The starting design is a nanobody modelled against a largely helical surface of its target, the BTB/POZ domain-containing protein At4g08455 of Arabidopsis thaliana.

Target sequence: MRCISCREEYLPRNAGTCKECYVEAGETEEELKREIDDLKAKVAFLRLSSSLDHGTSSTSRSFTDVVLIASEDNAGSPPIPAHKSVLVSRSPVFKAMLENEMEESLSGTIKISDVSYDALRTFVYYLYTAEACLDEQMACDLLVMSEKYQVKHLKSYCERFLVTKLSPDNSLMTYAFAHQHNAKHVLDAALSQIVENMDKLTKREEYMELVEKDPRLIVEIYEAYLSKQVNTAAGGTSTSKTS

Starting nanobody: EVQLVESGGGLVQPGGSLRLSCAASGFTFSKYAMYWVRQAPGKGLEWVSEISSSGSYTKYPDSVKGRFTISRDNAKNTLYLQMNSLRPEDTAVYYCAAGSYKVRGWPTSEYFDYRGQGTLVTVSS

In silico complex, binder last:
Amino acid sequence: MRCISCREEYLPRNAGTCKECYVEAGETEEELKREIDDLKAKVAFLRLSSSLDHGTSSTSRSFTDVVLIASEDNAGSPPIPAHKSVLVSRSPVFKAMLENEMEESLSGTIKISDVSYDALRTFVYYLYTAEACLDEQMACDLLVMSEKYQVKHLKSYCERFLVTKLSPDNSLMTYAFAHQHNAKHVLDAALSQIVENMDKLTKREEYMELVEKDPRLIVEIYEAYLSKQVNTAAGGTSTSKTS
Amino acid sequence: EVQLVESGGGLVQPGGSLRLSCAASGFTFSKYAMYWVRQAPGKGLEWVSEISSSGSYTKYPDSVKGRFTISRDNAKNTLYLQMNSLRPEDTAVYYCAAGSYKVRGWPTSEYFDYRGQGTLVTVSS
């Protein structure tokens, strides 16, 4: 019996893995766990205490030098105090805005239109902590904001979340959303789901809506489907599907 | 920087016509469904028209259907609204807006991705 890891002959006690590779895998796992714990401790040390910045009664102690305002909120949402140095270090767009003596740099106020207060607050929190509490709506809102302000880490974070929420029922419209916002990881995952469920999805109402509203997306889906059929036919195991 | 700049508003008599334009920049215009929305004095935003990213699909509420025509020119990154047979109740600030595709089964945003500053249309004798 050969080890599936190192290909060495072994006694069949460890179901396809020799004792030496099984022990090495266990030792590697423990080393990785220690590395993860060490990294978590470093992150905890380096992370700014956002609760002290946002949970205290006085922002003057935090040395904030700019405020962000969700200008679409007519209910007078509170300004979000922040540090220019944090915004600049996380976003090339804020860097250009704040370093070039633009109106925002001089006034100390950044007005952001077409965003909820909750989305803006969560966005700022992410710039400080690399964490955000997401649901499907927040992930979409923050993905759009991450593209607008060029915060690649947040875009990737939102994409990973949206992939976990992907299902055949939402795959067509998720594809359209991801295509619109250049969210490649979500795009590829949604396209794969669409191609695998093509016969079911071509009968759905949202498919007909896309045919009417953006037929170029439908062409791209079919091109991907055809490419998979050619590659699978070369492998000799394909089941042809028609729509 | 994303910009949506509306123009073409003004004062017009009832029964008259106006054509609004919206110049877009800073985003991929041809990937977005576009909207006209309006806000009458003392009221909230009201949807007025929708056009798909390709321009092949348009939609109107009953209040403007047959009188208003939305169109787009993706080569010029420009959105248009032709308004005919104008009535005093059409008086509002008109905004050009871009929206994301809505994913079914997920909560939908109340906000557009982008919206312009607006252009005032006054219909009065």
């Amino acid at each position: 019996m050969r080890c599936i890891s190192c290909r060495e002959e072994y006694l069949p006690r460890n179901a396809g893995t020799c004792k030496e590779c099984y022990v090495e895998a266990g030792e590697t796992e423990e080393e990785l766990k220690r590395e993860i714990d060490d990294l978590k401790a470093k992150v905890a040390f380096l992370r700014l205490s956002s609760s002290l910045d946002h949970g205290t009664s006085s922002t003057s102690r935090s040395f904030t030098d700019v405020v962000l305002i969700a200008s679409e909120d007519n209910a007078g949402s509170p300004p979000i105090p922040a540090h220019k140095s944090v915004l600049v270090s996380r976003s090339p767009v804020f860097k250009a805005m704040l370093e070039n003596e633009m109106e925002e740099s001089l006034s100390g106020t950044i007005k952001i239109s077409d965003v909820s207060y909750d989305a803006l607050r969560t966005f700022v929190y992410y710039l400080y902590t690399a964490e955000a509490c997401l649901d499907e709506q927040m992930a979409c809102d923050l993905l759009v904001m991450s593209e607008k302000y060029q915060v690649k880490h947040l875009k990737s974070y939102c994409e990973r979340f949206l992939v976990t929420k992907l299902s055949p029922d939402n795959s067509l419209m998720t594809y359209a959303f991801a295509h619109q916002h250049n969210a490649k990881h979500v795009l590829d995952a949604a396209l794969s789901q669409i191609v695998e469920n093509m016969d079911k999805l071509t009968k759905r109402e949202e498919y007909m809506e896309l045919v009417e509203k953006d037929p170029r997306l439908i062409v791209e889906i079919y091109e991907a489907y055809l490419s998979k059929q050619v590659n699978t036919a070369a492998g000799g195991t394909s089941t042809s599907k028609t729509s | 920087e994303v910009q949506l700049v509306e123009s073409g508003g003004g004062l017009v008599q009832p029964g008259g016509s106006l054509r609004l334009s919206c110049a877009a920049s800073g985003f991929t215009f041809s990937k977005y469904a576009m909207y006209w929305v309006r806000q009458a004095p003392g009221k909230g935003l009201e949807w007025v028209s929708e056009i798909s990213s390709s321009g092949s699909y348009t939609k109107y509420p009953d209040s403007v259907k047959g009188r208003f025509t939305i169109s787009r020119d993706n080569a010029k990154n420009t959105l248009y609204l032709q308004m005919n047979s104008l009535r005093p109740e059409d008086t509002a600030v008109y905004y050009c807006a871009a929206g994301s595709y809505k994913v079914r089964g997920w909560p939908t945003s109340e906000y557009f991705d982008y919206r312009g500053q607006g252009t005032l249309v006054t219909v009065s004798s």

Numbering runs sequentially along each chain and follows no antibody scheme. CDR1 meets target residues His179 to Asn182, CDR2 lies against Glu212 to Asp214, and CDR3 spreads over the target's Cys140, Met173 and Phe177. All structures and binding effects here are computed estimates that await experimental confirmation. Each design is made from, and compared with, the best so far, called the reference.

## Design 1: CDR1

In p.Thr28Arg/p.Lys31Thr, the original Thr28 has no steady partner, whereas Lys31 hydrogen-bonds with target His179, Gln180 and Asn182. This pair tends to worsen predicted binding and is dropped. No reliable pose emerges. Losing the lysine's contacts may be responsible, but neither mutation is tested alone.

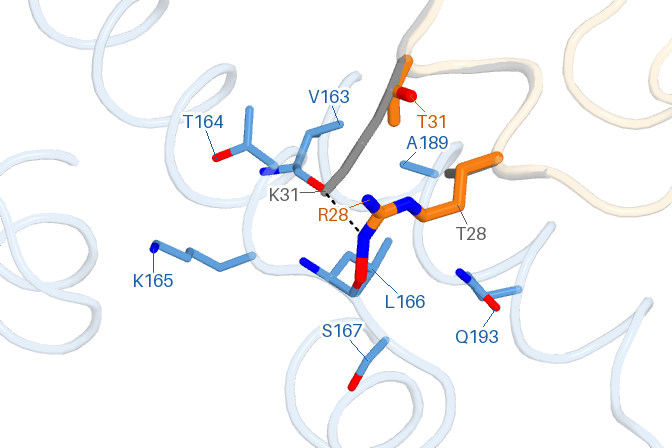
Overlay of p.Thr28Arg/p.Lys31Thr in the new pose near target Val163 to Ser167, with old side chains gray, new ones orange and target residues blue. These views use one predicted model apiece and draw its polar contacts as dashes; the discussion ignores those that don't recur across predictions.

## Design 2: position 99

The mutation p.Gly99Lys replaces a CDR3 glycine whose backbone hydrogen-bonds to target Gln180. Predicted affinity worsens, and the reference stands. The binder cannot be placed with confidence, perhaps because a backbone this close to the target leaves little room for a long side chain.

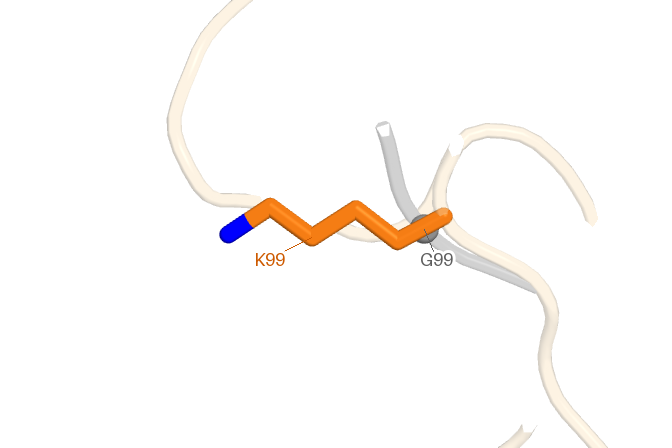
The site of p.Gly99Lys, with the old binder laid onto the new pose.

## Design 3: position 111

In p.Tyr111Lys, the outgoing CDR3 tyrosine rests against target Glu72, Asp114 and Ser116. Where this mutation is made, computed affinity climbs, giving a new reference. Lys111 touches only Glu72. A positive charge plausibly suits this acidic patch, although no salt bridge appears and the loop loses bonds to target Gln137 and Glu209.

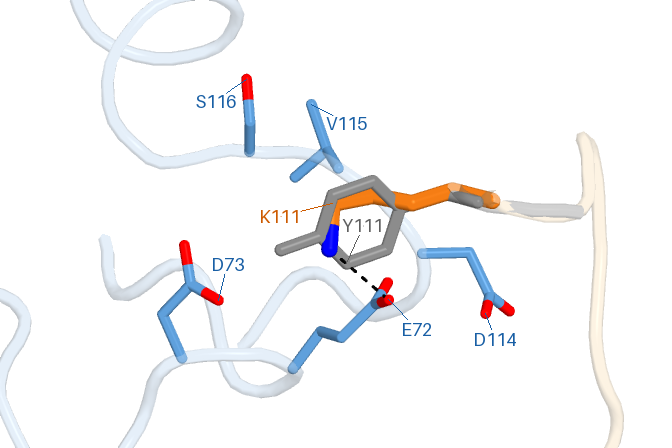
The site of p.Tyr111Lys beside target Glu72, Asp114 and Ser116.

## Design 4: all three loops

Before p.Tyr32Thr/p.Ser52Tyr/p.Trp106Asn, Tyr32 lies against target Gln180 and His181, Ser52 hydrogen-bonds to the backbone of target Lys213, and Trp106 has no stable contact in this reference. These mutations make for a far worse predicted binder and are discarded. The pose is uncertain; a lost ring at 32 or crowding at 52 could contribute.

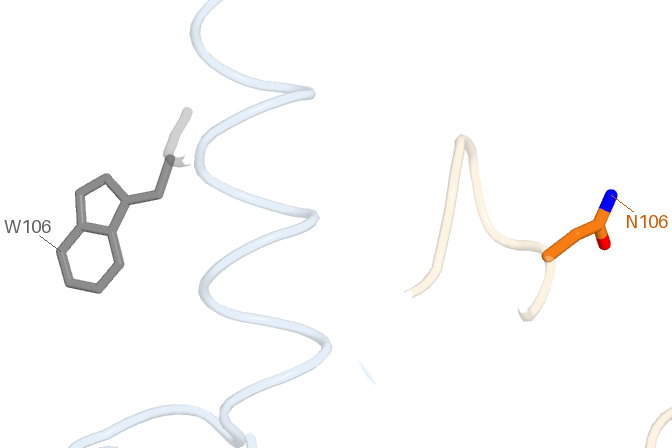
The site of p.Trp106Asn, with the old binder laid onto the new pose.

## Design 5: CDR3

The set p.Val103Pro/p.Trp106Phe/p.Lys111Tyr replaces a valine touching target Phe177, the unengaged tryptophan, and the lysine beside target Glu72. It tends to improve modelled binding and is carried forward.

Pro103 meets target Cys140, Phe106 lies among target Met173, Glu206, Glu209, Leu210 and Lys213, and the restored Tyr111 touches target Ser116. Binder Tyr101 also reaches target Leu210, and Lys102 pairs with target Asp141. Proline may hold the loop in a useful shape, though the credit cannot be divided.

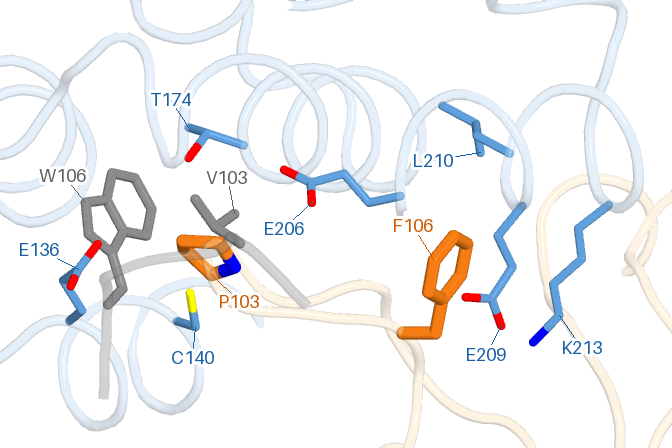
Overlay of p.Val103Pro/p.Trp106Phe in the new pose, with target Cys140, Glu209 and Leu210.

## Design 6: CDR2 and CDR3

In p.Ser53Gln/p.Arg104Phe/p.Pro107Gly/p.Ser109Lys, the old Ser53 hydrogen-bonds to target Asp214 and Arg216, Arg104 forms a salt bridge with target Glu136, and the other two lack steady partners. Predicted affinity improves, and this becomes the reference.

Gln53 rests on Asp214, while Phe104 settles among target Glu136, Cys140, Leu162, Lys165 and Asn170. Gly107 and Lys109 remain unengaged. Binder Tyr101 and Pro103 gain packing against target Leu217 and Thr174, respectively, but the bridge to Asp141 goes. Broader nonpolar burial may outweigh the lost charge pairs.

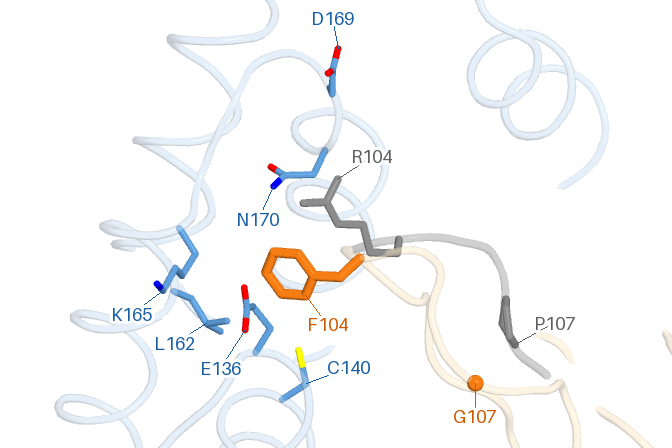
The sites of p.Arg104Phe/p.Pro107Gly with target Glu136, Cys140, Leu162 and Lys165.

## Design 7: positions 54 and 110

The pair p.Ser54Asp/p.Glu110Gln alters a serine that grazes target Lys213 and a glutamate with no lasting contact. With both in place, computed affinity is roughly preserved, so the reference stays. Neither new residue engages the target, and hydrogen bonds gained and lost elsewhere may cancel.

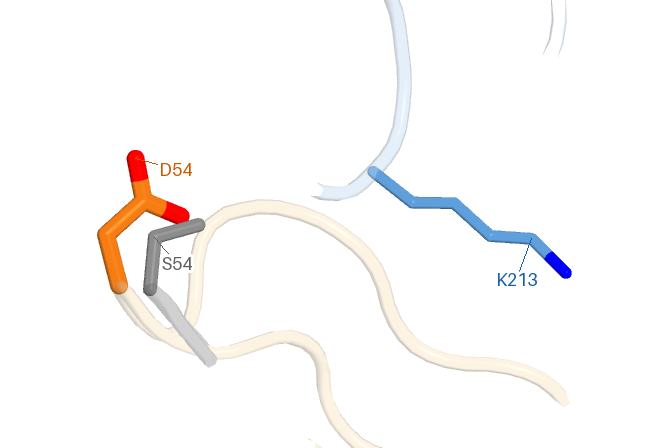
The site of p.Ser54Asp near target Lys213.

## Design 8: arginine at 102

In p.Lys102Arg, the outgoing CDR3 lysine only brushes target Met173. The mutation makes for an essentially unchanged binder in the prediction and is not adopted. Arg102 lies against target Cys140 and Phe177 and forms a salt bridge with Asp141. Losses elsewhere, including binder Tyr101's contact with target Leu217, may offset these additions.

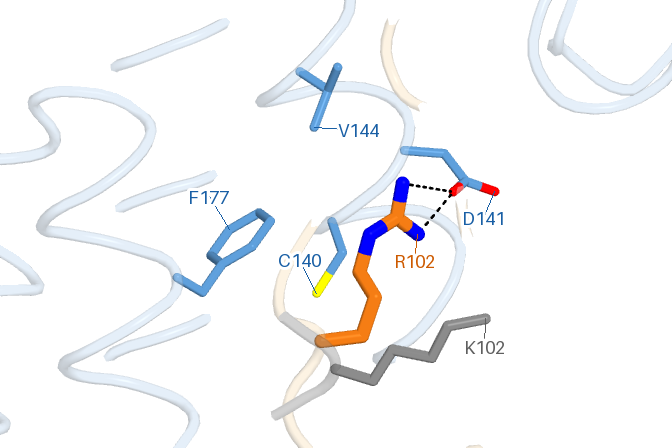
The site of p.Lys102Arg with target Cys140, Asp141, Val144 and Phe177.

## Design 9: methionine at 102

Consider p.Lys102Met, which gives that same lightly engaged position an uncharged side chain. It tends to leave predicted binding alone, and the reference is retained. Methionine merely skims target Gln137 and Met173, suggesting that the lysine's charge contributes little here.

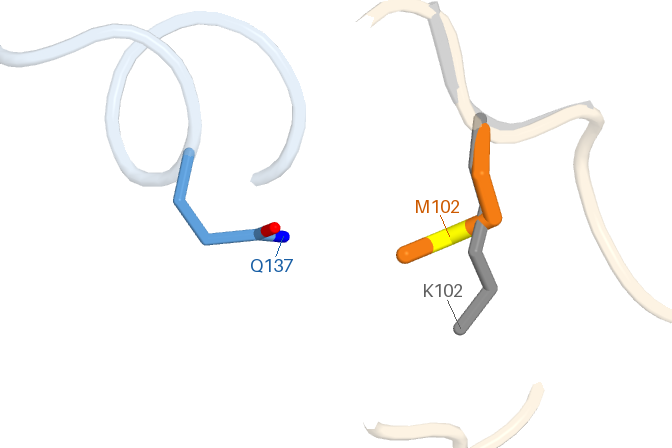
The site of p.Lys102Met near target Gln137.

## Design 10: positions 102 and 106

Before p.Lys102Arg/p.Phe106Lys, Lys102 brushes target Met173, and Phe106 by now only grazes target Gln137. Modelled affinity improves, and both mutations are kept. Arg102 again meets target Cys140, Asp141 and Phe177, while Lys106 finds no steady partner. Since arginine alone changes little, the mutation at 106 appears to matter, by itself or in combination; its contacts do not show why.

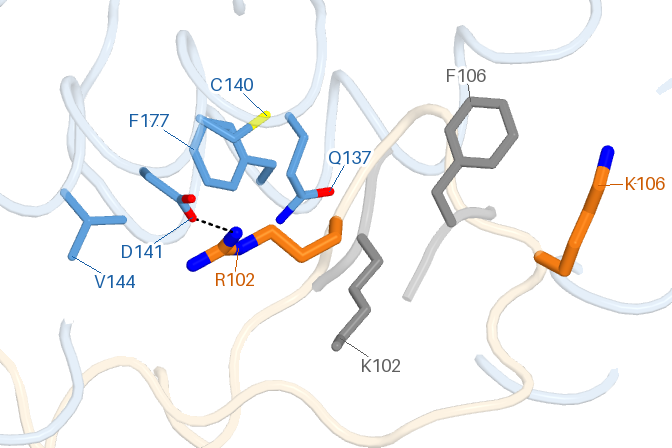
The sites of p.Lys102Arg/p.Phe106Lys with target Gln137, Cys140, Asp141 and Phe177.

## Design 11: positions 31, 57 and 103

In p.Lys31Ser/p.Tyr57Glu/p.Pro103Tyr, the lysine bonds to target His179, Gln180 and Asn182, the tyrosine covers target Glu212 and Lys213, and the proline nestles among target Cys140, Met173, Thr174 and Phe177. Where all three are replaced, predicted affinity falls sharply, and the design is set aside. No dependable pose remains. Lost hydrogen bonds, an acid beside Glu212 and a bulky ring in the proline's niche are all possible causes.

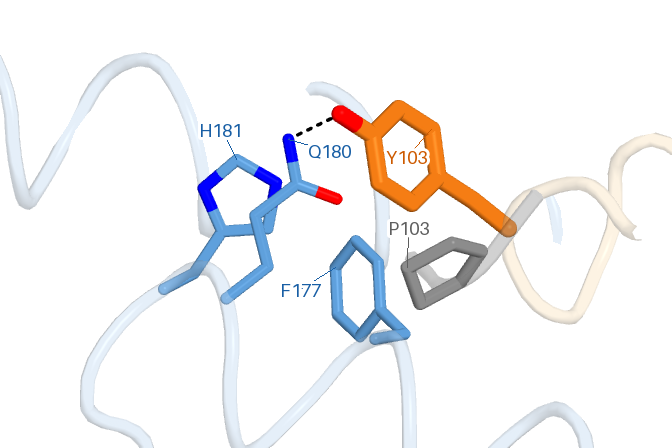
Overlay of p.Pro103Tyr in the new pose, with target Phe177, Gln180 and His181.

## Design 12: positions 32, 102 and 113

The set p.Tyr32Thr/p.Arg102Asn/p.Asp113Tyr removes a ring against target Gln180 and His181, the arginine paired with target Asp141, and an aspartate that touches target Val144 and hydrogen-bonds to His181. It makes for a comparable predicted binder, leaving the reference in place.

Thr32 and Asn102 make only glancing contacts, while Tyr113 lies against Val144 and His181. New hydrogen bonds from binder Ser100 and Thr108 may compensate. Threonine at 32 thus seems tolerable here, a caution against blaming it for design 4.

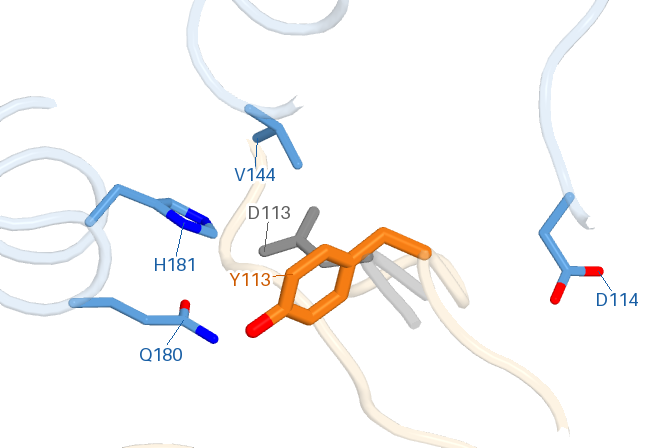
The site of p.Asp113Tyr with target Asp114, Val144, Gln180 and His181.

## Design 13: the interface margins

Of the residues replaced in p.Phe27Tyr/p.Ser54Asp/p.Gly105Pro/p.Glu110Gln, none holds a steady target contact. The set tends to improve computed binding slightly and becomes the reference. Asp54 grazes target Pro215, and Pro105 grazes target Gln137. Binder Phe104 gains a backbone hydrogen bond to Gln137 while leaving target Leu162. Given the neutral result of design 7, loop stiffening by proline is a plausible but unisolated cause.

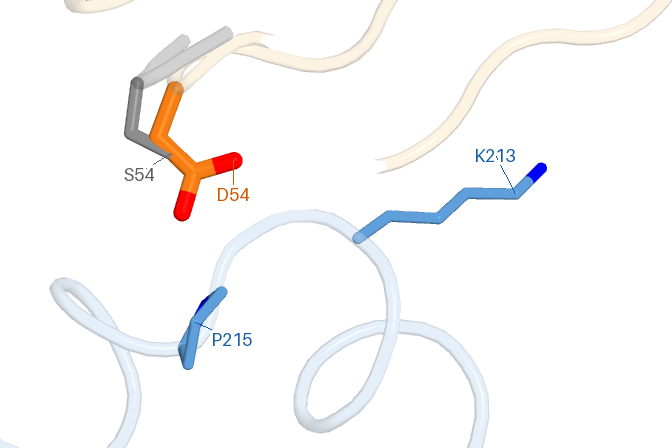
The site of p.Ser54Asp near target Lys213 and Pro215.

## Design 14: positions 27, 28 and 106

Before p.Tyr27Phe/p.Thr28Tyr/p.Lys106Ser, the two CDR1 residues are unengaged, and Lys106 now rests on target Gln137. Predicted affinity worsens greatly, and the mutations are dropped. The model yields no trustworthy pose, and the modest contacts at stake do not explain so large a loss.

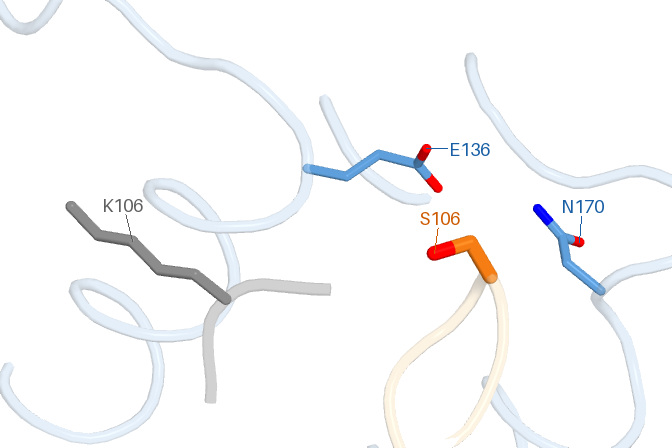
Overlay of p.Lys106Ser in the new pose, with target Glu136 and Asn170.

## Design 15: position 26

The mutation p.Gly26Arg replaces a CDR1 glycine with no stable target contact. Where it is made, expected affinity climbs slightly, and it is kept. Arg26 has no steady partner either. Binder Asp113 gains a backbone hydrogen bond to target Lys148 while Phe104 leaves target Lys165, so any benefit is probably indirect.

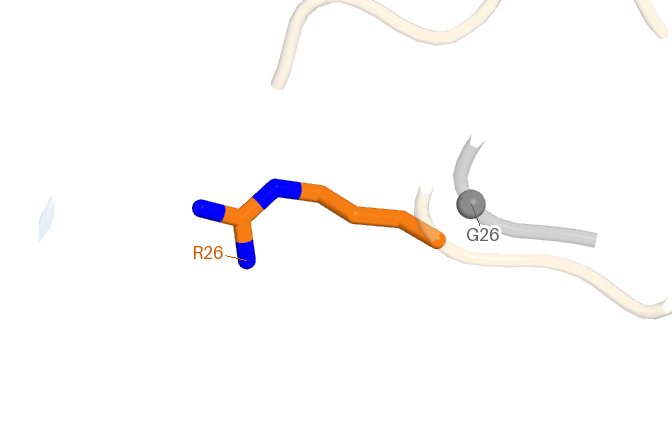
The site of p.Gly26Arg on the binder.

## What the target favors

Design 15 is the best overall, with a confidently modelled interface and predicted binding far better than at the start.

Final nanobody: EVQLVESGGGLVQPGGSLRLSCAASRYTFSKYAMYWVRQAPGKGLEWVSEISQDGSYTKYPDSVKGRFTISRDNAKNTLYLQMNSLRPEDTAVYYCAAGSYRPFPKGTKQYFDYRGQGTLVTVSS

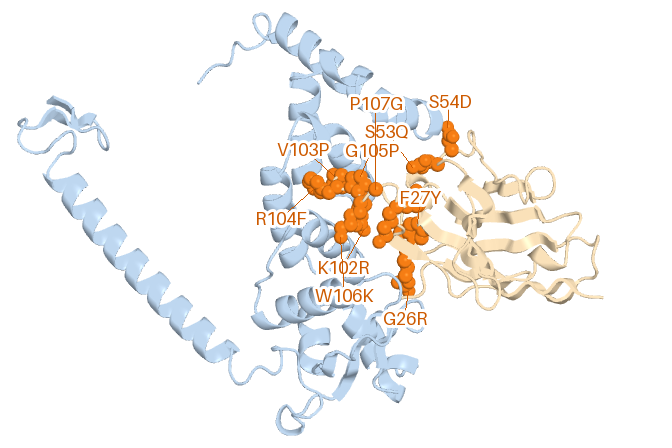
The final complex, with the target pale blue, the binder pale orange and side chains that differ from the start as orange spheres.

The predictions favor a CDR3 that lays rings against the target's helices. Binder Tyr101 contacts target Met173, Ala176, Phe177, Leu210 and Leu217 while hydrogen-bonding to Gln180 and Asp214. A compact Pro103 and an aromatic Phe104 cover the surface around target Cys140. Binder Arg102 adds a salt bridge to target Asp141, although that position tolerates several side chains.

Around this core, the models favor polar anchors: binder Lys31 at target His179 to Asn182, a small Gly99 at target Gln180, and Glu50, Ser52, Gln53 and Tyr57 along target Glu212 to Asp214. Binder position 113 accepts aspartate or, in one combination, tyrosine against target Val144 and His181.

The predictions argue against lysine at 99. With less certainty, since these mutations come in groups, they also disfavor replacing Lys31, placing an acid at 57, or adding bulk at 28, 52 or 103. An extra salt bridge alone need not improve predicted binding, so each mutation is best judged with the rest of its loop.